The target is a glycosyltransferase family 4 protein from Porphyromonas, and the binder is a 77-residue minibinder.

Target sequence: MTSIMNTVNRKHITFIVRGLHDMGGIERVTIVVASMLANVGYRVSILCLQRGTPYFDIPEEIGLYNLNDVRGRSRSARLKAWMKEERPDLVVISGTNRPLFILRAIGDCPAIGWEHLNATISAHPLHNLYRKFYARRCMIVTLSNADKESWQKKFPSSDVHCIPNPVTLPKSTPSSLENKRILAVGRLAGQKGFDLLIKAWAKIEKLYPDWKLRIVGSGRWEKRLLQLIAQLGIEQRIEMLPATPEITKEYQDASIYALSSRYEGFGLVLVEAMQLGLPVVSFDCPHGPREIVSHGETGLLVPNGDVDAFAEALSTIISNPTMREEMAKEALVQVERFGNKVITTKWVDLIEQMTSKD

Starting binder, the first reference: DRDDRRLFIEILEEFRDEDDEVLDDLLDILRGSEDDFEEVLEAALLYIAERFGPGSPRYRRFRRAFDRYRRRRRRRR

Folding the sequences together gives this model.
Amino acid sequence: MTSIMNTVNRKHITFIVRGLHDMGGIERVTIVVASMLANVGYRVSILCLQRGTPYFDIPEEIGLYNLNDVRGRSRSARLKAWMKEERPDLVVISGTNRPLFILRAIGDCPAIGWEHLNATISAHPLHNLYRKFYARRCMIVTLSNADKESWQKKFPSSDVHCIPNPVTLPKSTPSSLENKRILAVGRLAGQKGFDLLIKAWAKIEKLYPDWKLRIVGSGRWEKRLLQLIAQLGIEQRIEMLPATPEITKEYQDASIYALSSRYEGFGLVLVEAMQLGLPVVSFDCPHGPREIVSHGETGLLVPNGDVDAFAEALSTIISNPTMREEMAKEALVQVERFGNKVITTKWVDLIEQMTSKD
Amino acid sequence: DRDDRRLFIEILEEFRDEDDEVLDDLLDILRGSEDDFEEVLEAALLYIAERFGPGSPRYRRFRRAFDRYRRRRRRRR
């Protein structure tokens, strides 16, 4: 064994994030992707810009760092010092509203701007200015092809790749489709459109007395949604449950998944539903659902915000058990394109392209 | 030009406090290059209106400088 070579000849990939203390999708996916890269042989670090105890467990092989522990007069100076000491071969800058000082501090290091939000959701001129600088300096990774196209239209000279989010739930037995339950999961906020879902359910629930709608989540809209349920008189066929760490069981105990969002960054819950073999009814909202749900095969897509069409789609799937079984089988096949191996290969191919020494 | 860049840097420095990361970012861009000069000023104008109010003395001062800059640029054409 040669003593002058690194005994682990590994490229060093550093994820730069705001923090990991929140229970958010960005934080969860960042840890999942970082773990996937470590498992295939990269040296992986996560550098947090803000203090806070991580909410999710961090695998032992991932180096966890905090910029506040680095000496320097400014965040830019601290990051420059960290870069000089740790010498990553590539940085992945994850999150929303990414700070611009990062671009100065990383010098010529190959960099990915990992975009988790639809470029069109924020029209704020400041956010657009920041995105322009990231587009000039970084490879941009979007979660959907629609967002890739939106990004390229807005910043025509940018270099953009689409890499969807991977599955995030542990491998588990799919739903048996035996329970007469429609599931929806998410933050109780206007974006998730549970008011629209509740209205759609109210139009048809009397036709299906054995079926219940279950909404799992927490948020500011809880009181508003409970009031709407009471106004519509549907308390007996709908349940509101708080957010739970045992979300896999909720998918396993359901027969249909419903996504009523007004807009999405990706729609990770649709991938989770497919992972557990659930047919989907979803608004075709910007963006994600159209790229995850195959209309007529794994679920039904309806026009964004069309409550009547949503109710009709629910009725169609409820009243056809053979369709549910066929859609469930197809969901389990099609979800493989978001499998950890497939998504890891996409990341590895991009990283190796960007860090090639040819 | 260089005089305009210096003026707007001085104005934003007067508005700056220790915890305003956005002003820090805007100042860093202005100090680095003139390539995005007008776009930076437009973003700054909107941010100052949101942060301090469109009726604030800070907004009015920035707006007057910006309008003067825009008029000079048009005349050069």

The structures here are computed models, and whether a mutation strengthens or weakens binding is likewise a computed prediction that no measurement has confirmed.

The first candidate carries Leu26Tyr, in the binder's helix 2. The change seems to hurt, with binding predicted to be plainly weaker, so the reference stays as it is. Leu26 sits at the edge of the contact, only grazing the target's Leu126 and Leu129. With Tyr26 the model no longer gives a trustworthy placement on the target, so the new contacts can't be read. A likely reason is size: tyrosine is bulkier than leucine and carries a polar hydroxyl, which may suit this greasy edge poorly.

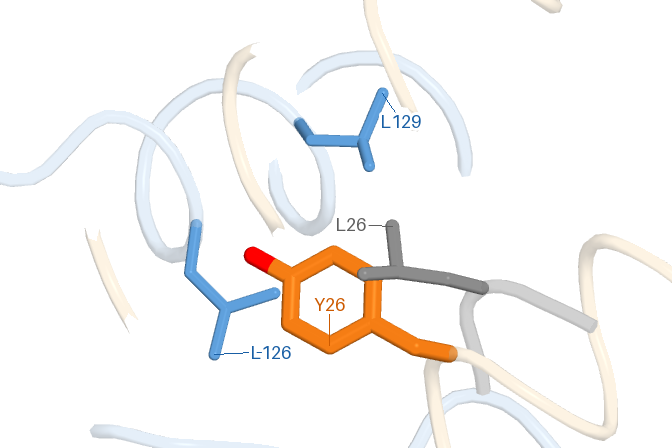
Leu26Tyr, with the old side chain in gray, the new one in orange, and the target's Leu126 and Leu129 in blue. Each close-up shows one of several predicted models, with close polar atoms joined by dashes; the description keeps to bonds found in a majority of the models.

The next candidate combines Asp25Glu in helix 2 with Tyr47Ile in helix 3. In terms of binding the target, the pair presumably makes the binder inferior to the reference, which is kept. Asp25 lies against the target's Leu100 and Tyr130 and hydrogen-bonds to Tyr130, while Tyr47 has no steady contact with the target. The variant's pose is too uncertain to show what replaces these contacts. Glutamate keeps the negative charge but is longer, so the site may be sensitive to length; the two mutations aren't tested apart, though.

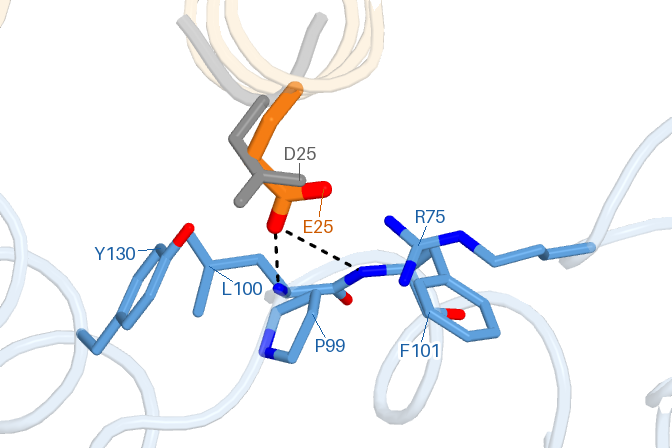
Asp25Glu, drawn with the target's Arg75, Pro99, Leu100, Phe101 and Tyr130.

Leu46Val is tested by itself, in helix 3. The binder bearing it is predicted to outperform the reference by a wide margin, and it becomes the new reference. Leu46 packs against the target's His124 and Pro125, and Val46 packs against the same two residues. The contact list therefore doesn't explain the size of the gain. Valine is smaller than leucine and still hydrophobic, so it may simply fit this spot better.

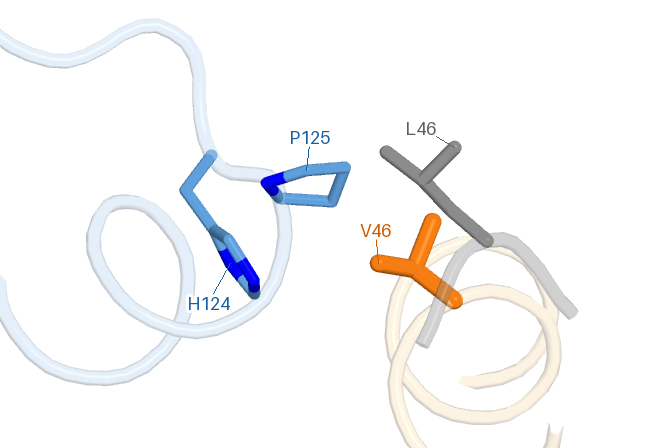
Leu46Val, drawn with the target's His124 and Pro125.

Asp28Tyr in helix 2 and Glu39Asp in helix 3 come together. Binding after the two mutations is predicted to be stronger, by a clear step, and both are carried forward. Asp28 forms a salt bridge with the target's Arg104; Tyr28 gives that up but still packs on the arginine. Glu39 packs on Leu129 and pairs with Lys132, and the shorter Asp39 keeps only the salt bridge. An aromatic ring can stack well on an arginine side chain, which may offset the lost charge pair, but the result belongs to the two mutations jointly.

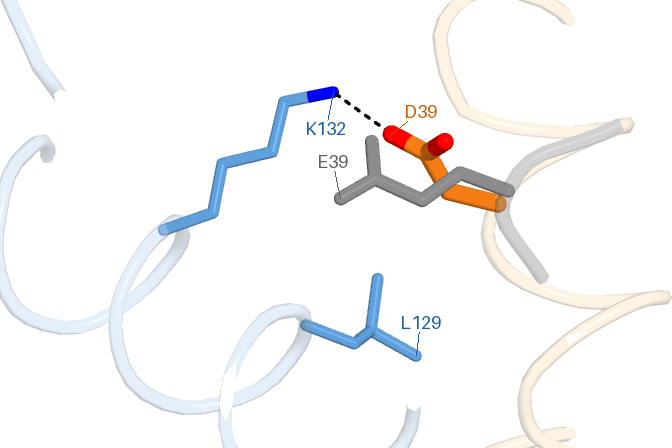
Glu39Asp, drawn with the target's Leu129 and Lys132.

Glu42Ile and Ala43Asp are neighbors in helix 3. The double change seems to hurt badly, by prediction, and the reference is unchanged. Glu42 only brushes the target's Pro125, whereas Ala43 is buried against Pro125, Leu126 and Leu129. The model finds no reliable placement for the variant. A charged aspartate facing three hydrophobic residues is a plausible cause, though this candidate can't separate it from Glu42Ile.

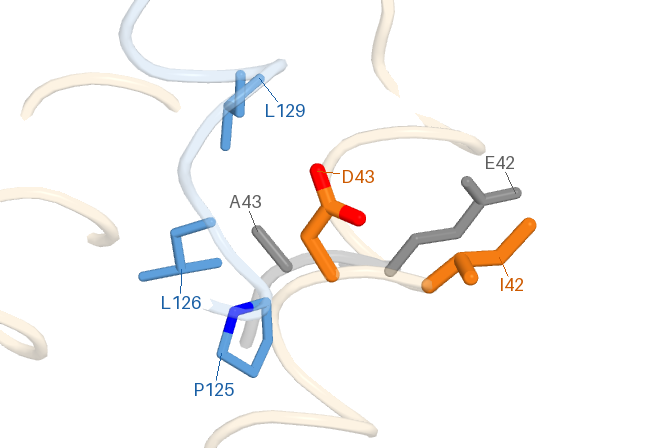
Ala43Asp and Glu42Ile, drawn with the target's Pro125, Leu126 and Leu129.

Asp25Ile in helix 2 is paired with Val40Phe in helix 3. In terms of binding the target, this presumably makes the binder far inferior to the reference, which stays in place. In the current reference Asp25 packs on the target's Leu100 and Tyr130, hydrogen-bonds to Tyr130 and also forms a salt bridge with Arg104. Val40 packs on Leu129. No dependable pose comes out for the variant. Isoleucine can't form the salt bridge or the hydrogen bond, which probably matters, but the much larger Phe40 may contribute too.

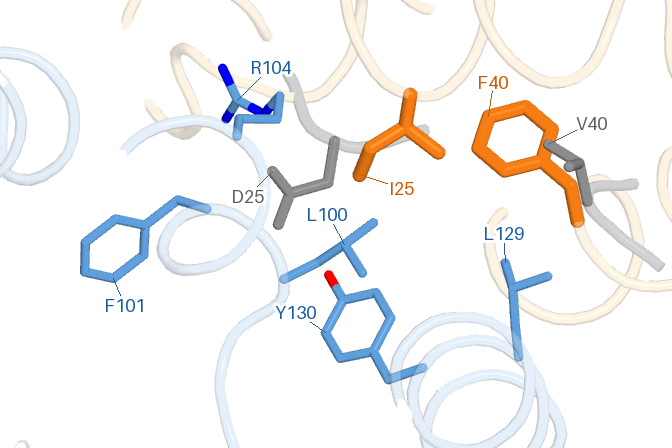
Asp25Ile and Val40Phe, laid onto the earlier design's pose, with the target's Leu100, Phe101, Arg104, Leu129 and Tyr130.

Glu42Leu changes helix 3 at a single position. The binder bearing it is predicted to perform about like the reference, so it isn't adopted. Glu42 barely reaches the target's Pro125, and Leu42 packs on it properly. The added hydrophobic contact seems to bring no net gain, perhaps because it is small and at the margin of the interface.

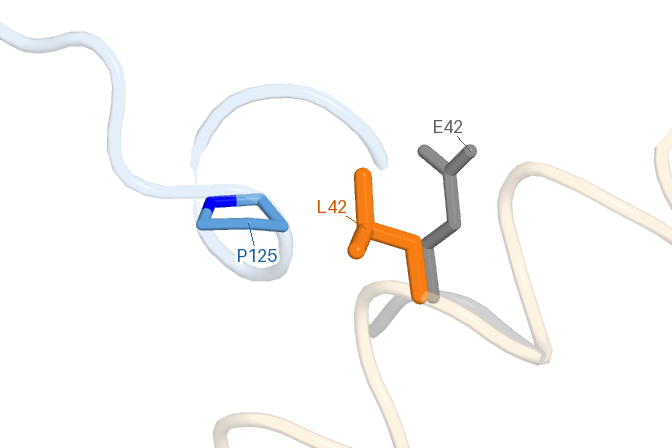
Glu42Leu, drawn with the target's Pro125.

Three mutations arrive together: Ile11Leu in helix 1, Ile29Val in helix 2 and Val40Ala in helix 3. Binding after them is predicted to be plainly stronger, and all three enter the reference. Residue 11 has no steady contact with the target before or after. Ile29 packs on the target's Leu100, Leu129 and Phe133, and Val29 keeps the last two; Ala40 only skims Leu129, where Val40 packed on it. Meanwhile the unchanged Asp25 gains hydrogen bonds to the backbone of Leu100 and Phe101. Trimming the side chains at 29 and 40 may let the helices settle closer around Asp25, but which mutation matters is not resolved.

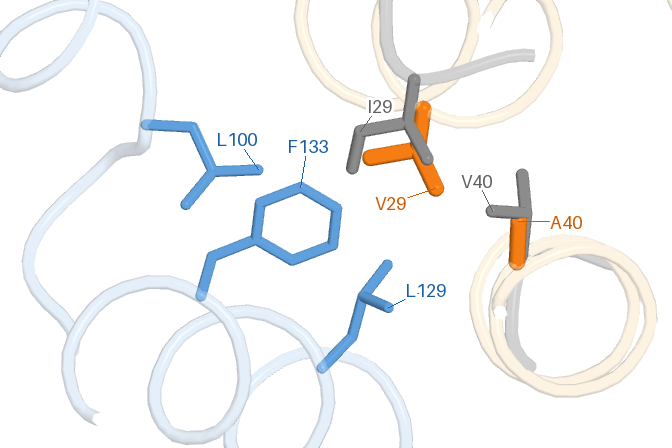
Ile29Val and Val40Ala, drawn with the target's Leu100, Leu129 and Phe133.

Val22Pro in helix 2 is joined by Pro57Asp and Phe62Leu, both in helix 4. The trio seems to hurt, with predicted binding clearly weaker, and the reference holds. Val22 packs on the target's Leu126; Pro22 touches Leu126 and Tyr130 only lightly. Positions 57 and 62 have no steady target contact in either version. Proline tends to disrupt a helix, so Val22Pro is a reasonable suspect, although changes in helix 4 could also affect the binder's own fold.

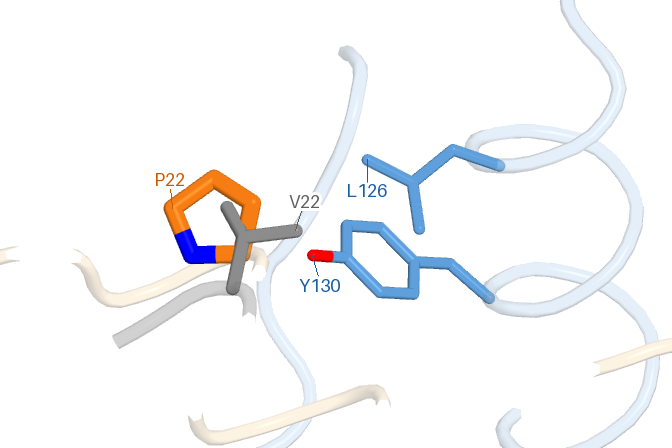
Val22Pro, drawn with the target's Leu126 and Tyr130.

Glu21Asp in helix 2 is tried with Arg77Gln at the binder's C-terminal end. In terms of binding the target, the pair presumably leaves the binder on par with the reference, which is kept. Glu21 packs on the target's Arg75 and Phe101 and forms a salt bridge with Arg75, and Asp21 does all of the same. Residue 77 doesn't steadily touch the target either way. Retaining the negative charge opposite Arg75 probably accounts for the small effect.

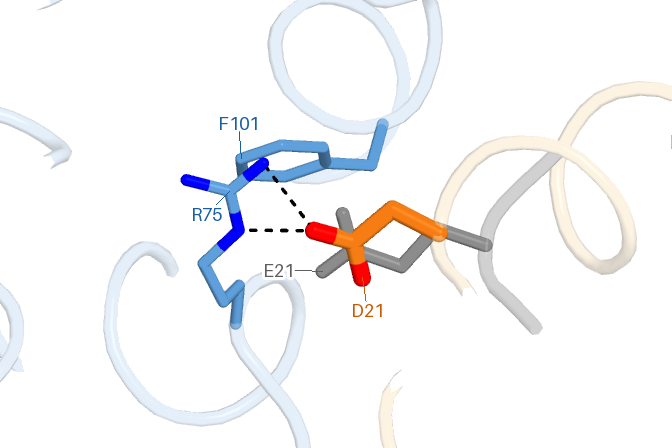
Glu21Asp, drawn with the target's Arg75 and Phe101.

Asp24Asn and Asp25Glu, side by side in helix 2, come with Ala43Leu in helix 3. The binder bearing all three is predicted to underperform the reference by a wide margin and is set aside. Asp24 lies only at the fringe of the target's Arg104. Asp25 is the hub, bonded to Arg104, Tyr130 and the backbone of Leu100 and Phe101, while Ala43 packs on Pro125 and Leu126. The variant has no reliable pose. Extra length at 25 and extra bulk at 43 are both plausible causes, and neither is isolated.

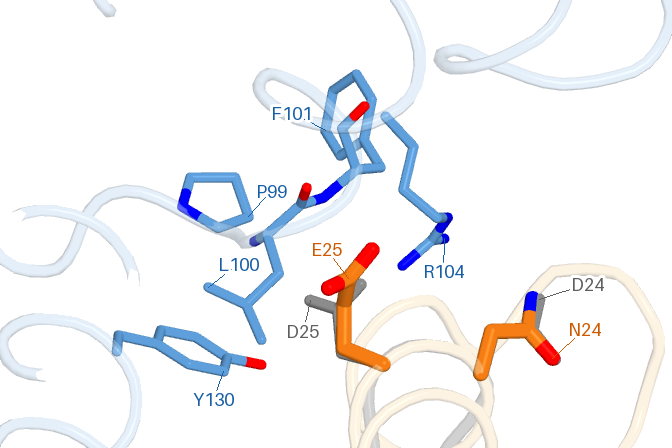
Asp25Glu and Asp24Asn, laid onto the earlier design's pose, with the target's Pro99, Leu100, Phe101, Arg104 and Tyr130.

Asp25Lys now tests helix 2's hub position alone. Binding after this mutation is predicted to be far weaker, and the reference stays. Asp25 holds its salt bridge to the target's Arg104 along with the hydrogen bonds to Tyr130 and the loop backbone. With Lys25 the model can't place the binder with any confidence. The likely reason is charge: lysine is positive and would face a positive arginine where the reference has an attractive pair.

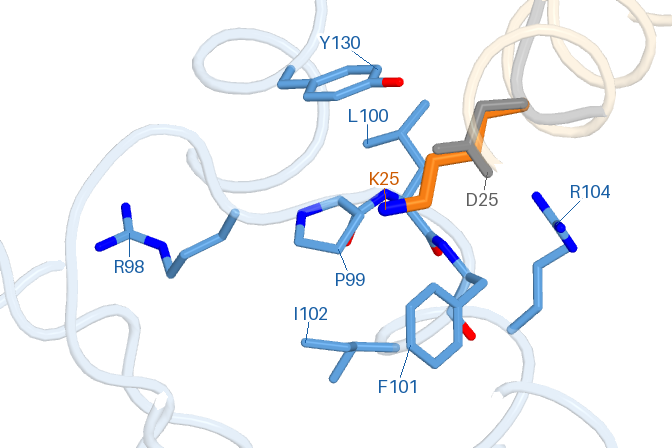
Asp25Lys, laid onto the earlier design's pose, with the target's Arg98, Pro99, Leu100, Phe101, Ile102, Arg104 and Tyr130.

Asp25Ser in helix 2 is combined with Glu42Gln and Ala43Arg in helix 3. The combination seems to hurt severely, by prediction, and isn't carried forward. Asp25 has the same network as before, Glu42 just grazes the target's Pro125, and Ala43 sits against Pro125 and Leu126. Again the variant yields no pose worth reading. Serine is polar but uncharged, so it can't keep the salt bridge to Arg104, and a long, charged arginine at 43 is a poor match for hydrophobic neighbors; either could be responsible.

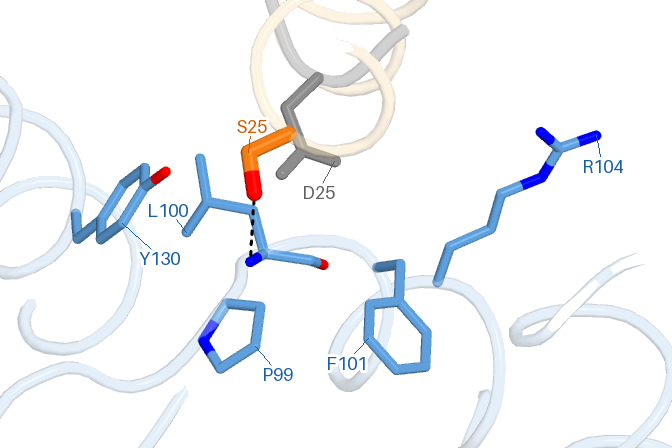
Asp25Ser, drawn with the target's Pro99, Leu100, Phe101, Arg104 and Tyr130.

Asp3Pro in helix 1 accompanies a second appearance of Glu21Asp in helix 2. In terms of binding the target, the two presumably make the binder neither superior nor inferior to the reference, which remains. Asp21 keeps the salt bridge to the target's Arg75 but this time loses the packing on Phe101. Residue 3 has no steady target contact before or after. The preserved charge pair again looks like the feature that counts at 21.

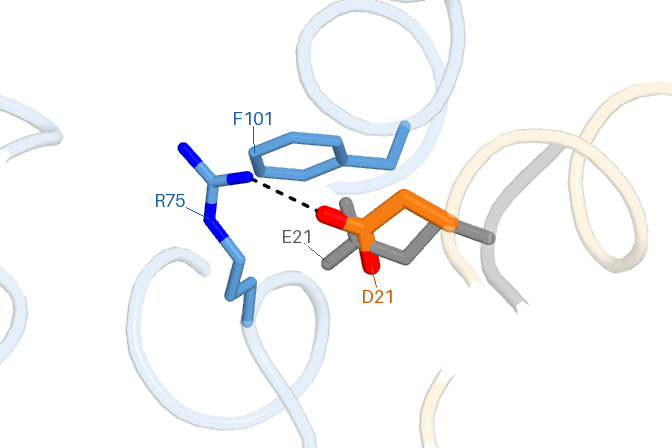
Glu21Asp in the candidate that also carries Asp3Pro, drawn with the target's Arg75 and Phe101.

Glu21Phe and Val22Tyr in helix 2 come with Asp35Gln at the start of helix 3. The binder bearing them is predicted to underperform the reference, by a plain margin, and the reference is retained. Phe21 packs on the target's Arg75, Pro99 and Phe101 but loses the salt bridge to Arg75. Tyr22 still packs on Leu126 and adds Tyr130, and Gln35 only skims Lys132 and Arg136. More contact doesn't mean better predicted binding here, and the lost charge pair may be part of why.

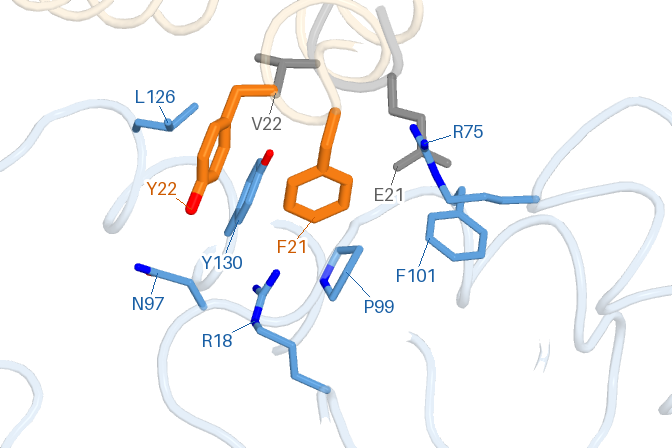
Glu21Phe and Val22Tyr, drawn with the target's Arg18, Arg75, Asn97, Pro99, Phe101, Leu126 and Tyr130.

Asp4Glu in helix 1 is paired with Ser33Tyr in the loop between helices 2 and 3. Binding after the pair is predicted to be much weaker, and the reference is not replaced. Residue 4 has no steady contact with the target in either form. Ser33 has none either, but Tyr33 packs on the target's Phe133, while the unchanged Val29 loses its packing on Leu129. The bulky tyrosine may push the nearby helix out of place, yet these modest shifts don't fully explain so large a drop.

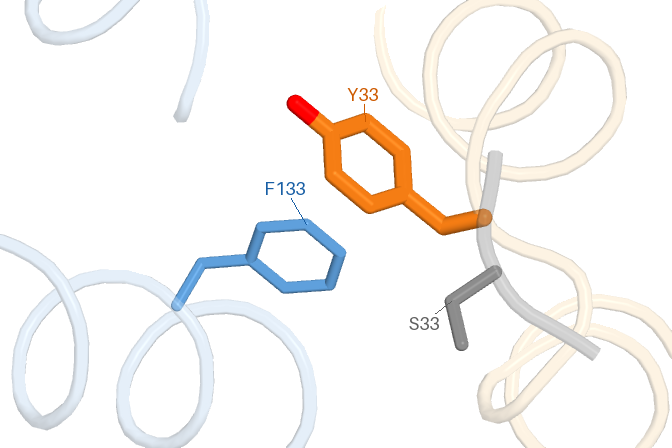
Ser33Tyr, drawn with the target's Phe133.

The best design overall is therefore the reference set by the Ile11Leu, Ile29Val and Val40Ala candidate, which also carries Leu46Val, Asp28Tyr and Glu39Asp. Its predicted binding is far stronger than the starting binder's, and its modelled interface is confident.

Final binder sequence: DRDDRRLFIELLEEFRDEDDEVLDDLLYVLRGSEDDFEDALEAALVYIAERFGPGSPRYRRFRRAFDRYRRRRRRRR

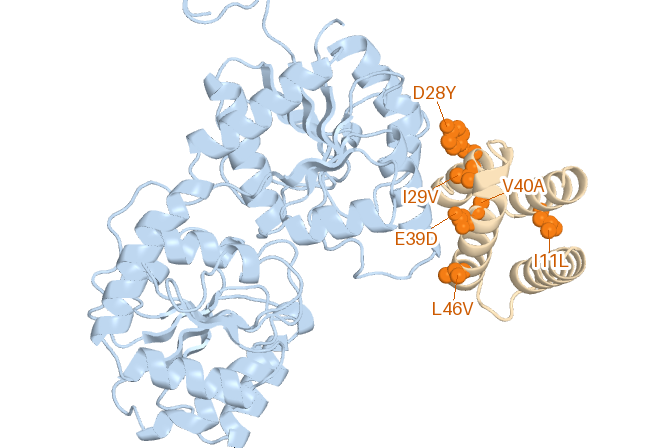
The whole final complex, with the target in pale blue, the binder in pale orange, and the side chains that differ from the start as orange spheres.

For this target, the predictions favor a binder that sets acidic side chains against basic residues and small hydrophobic ones against the greasy patch between them. Position 25 is the clearest case. It wants aspartate, which reaches the target's Arg104, Tyr130 and the backbone of Leu100 and Phe101. Lysine alone is predicted to be very damaging there, and glutamate, isoleucine and serine appear only in combinations that do worse. Position 21 wants an acid facing Arg75: aspartate and glutamate look interchangeable, while phenylalanine occurs in a weaker combination.

In helix 3, position 46 favors valine over leucine against His124 and Pro125, the best-isolated gain. Position 43 is best left as alanine near Pro125 and Leu126, since every candidate with aspartate, leucine or arginine there does much worse, though always alongside other changes. Val22, Val29 and Ala40 suit the patch around Leu126, Leu129 and Phe133, and Leu26 is better not turned into tyrosine. Tyr28 on Arg104 and Asp39 with Lys132 work as a pair, with their separate shares unknown. Asp36, near Lys132 and Arg136, and Glu50, hydrogen-bonded to His124, also belong to the modelled interface, but neither is ever mutated, so their importance is untested.

What to avoid, on these predictions, is losing the negative charge at 25, placing bulk or charge at 43, and adding large aromatics just because they make new contacts. Position 42 is more forgiving, since leucine there changes little.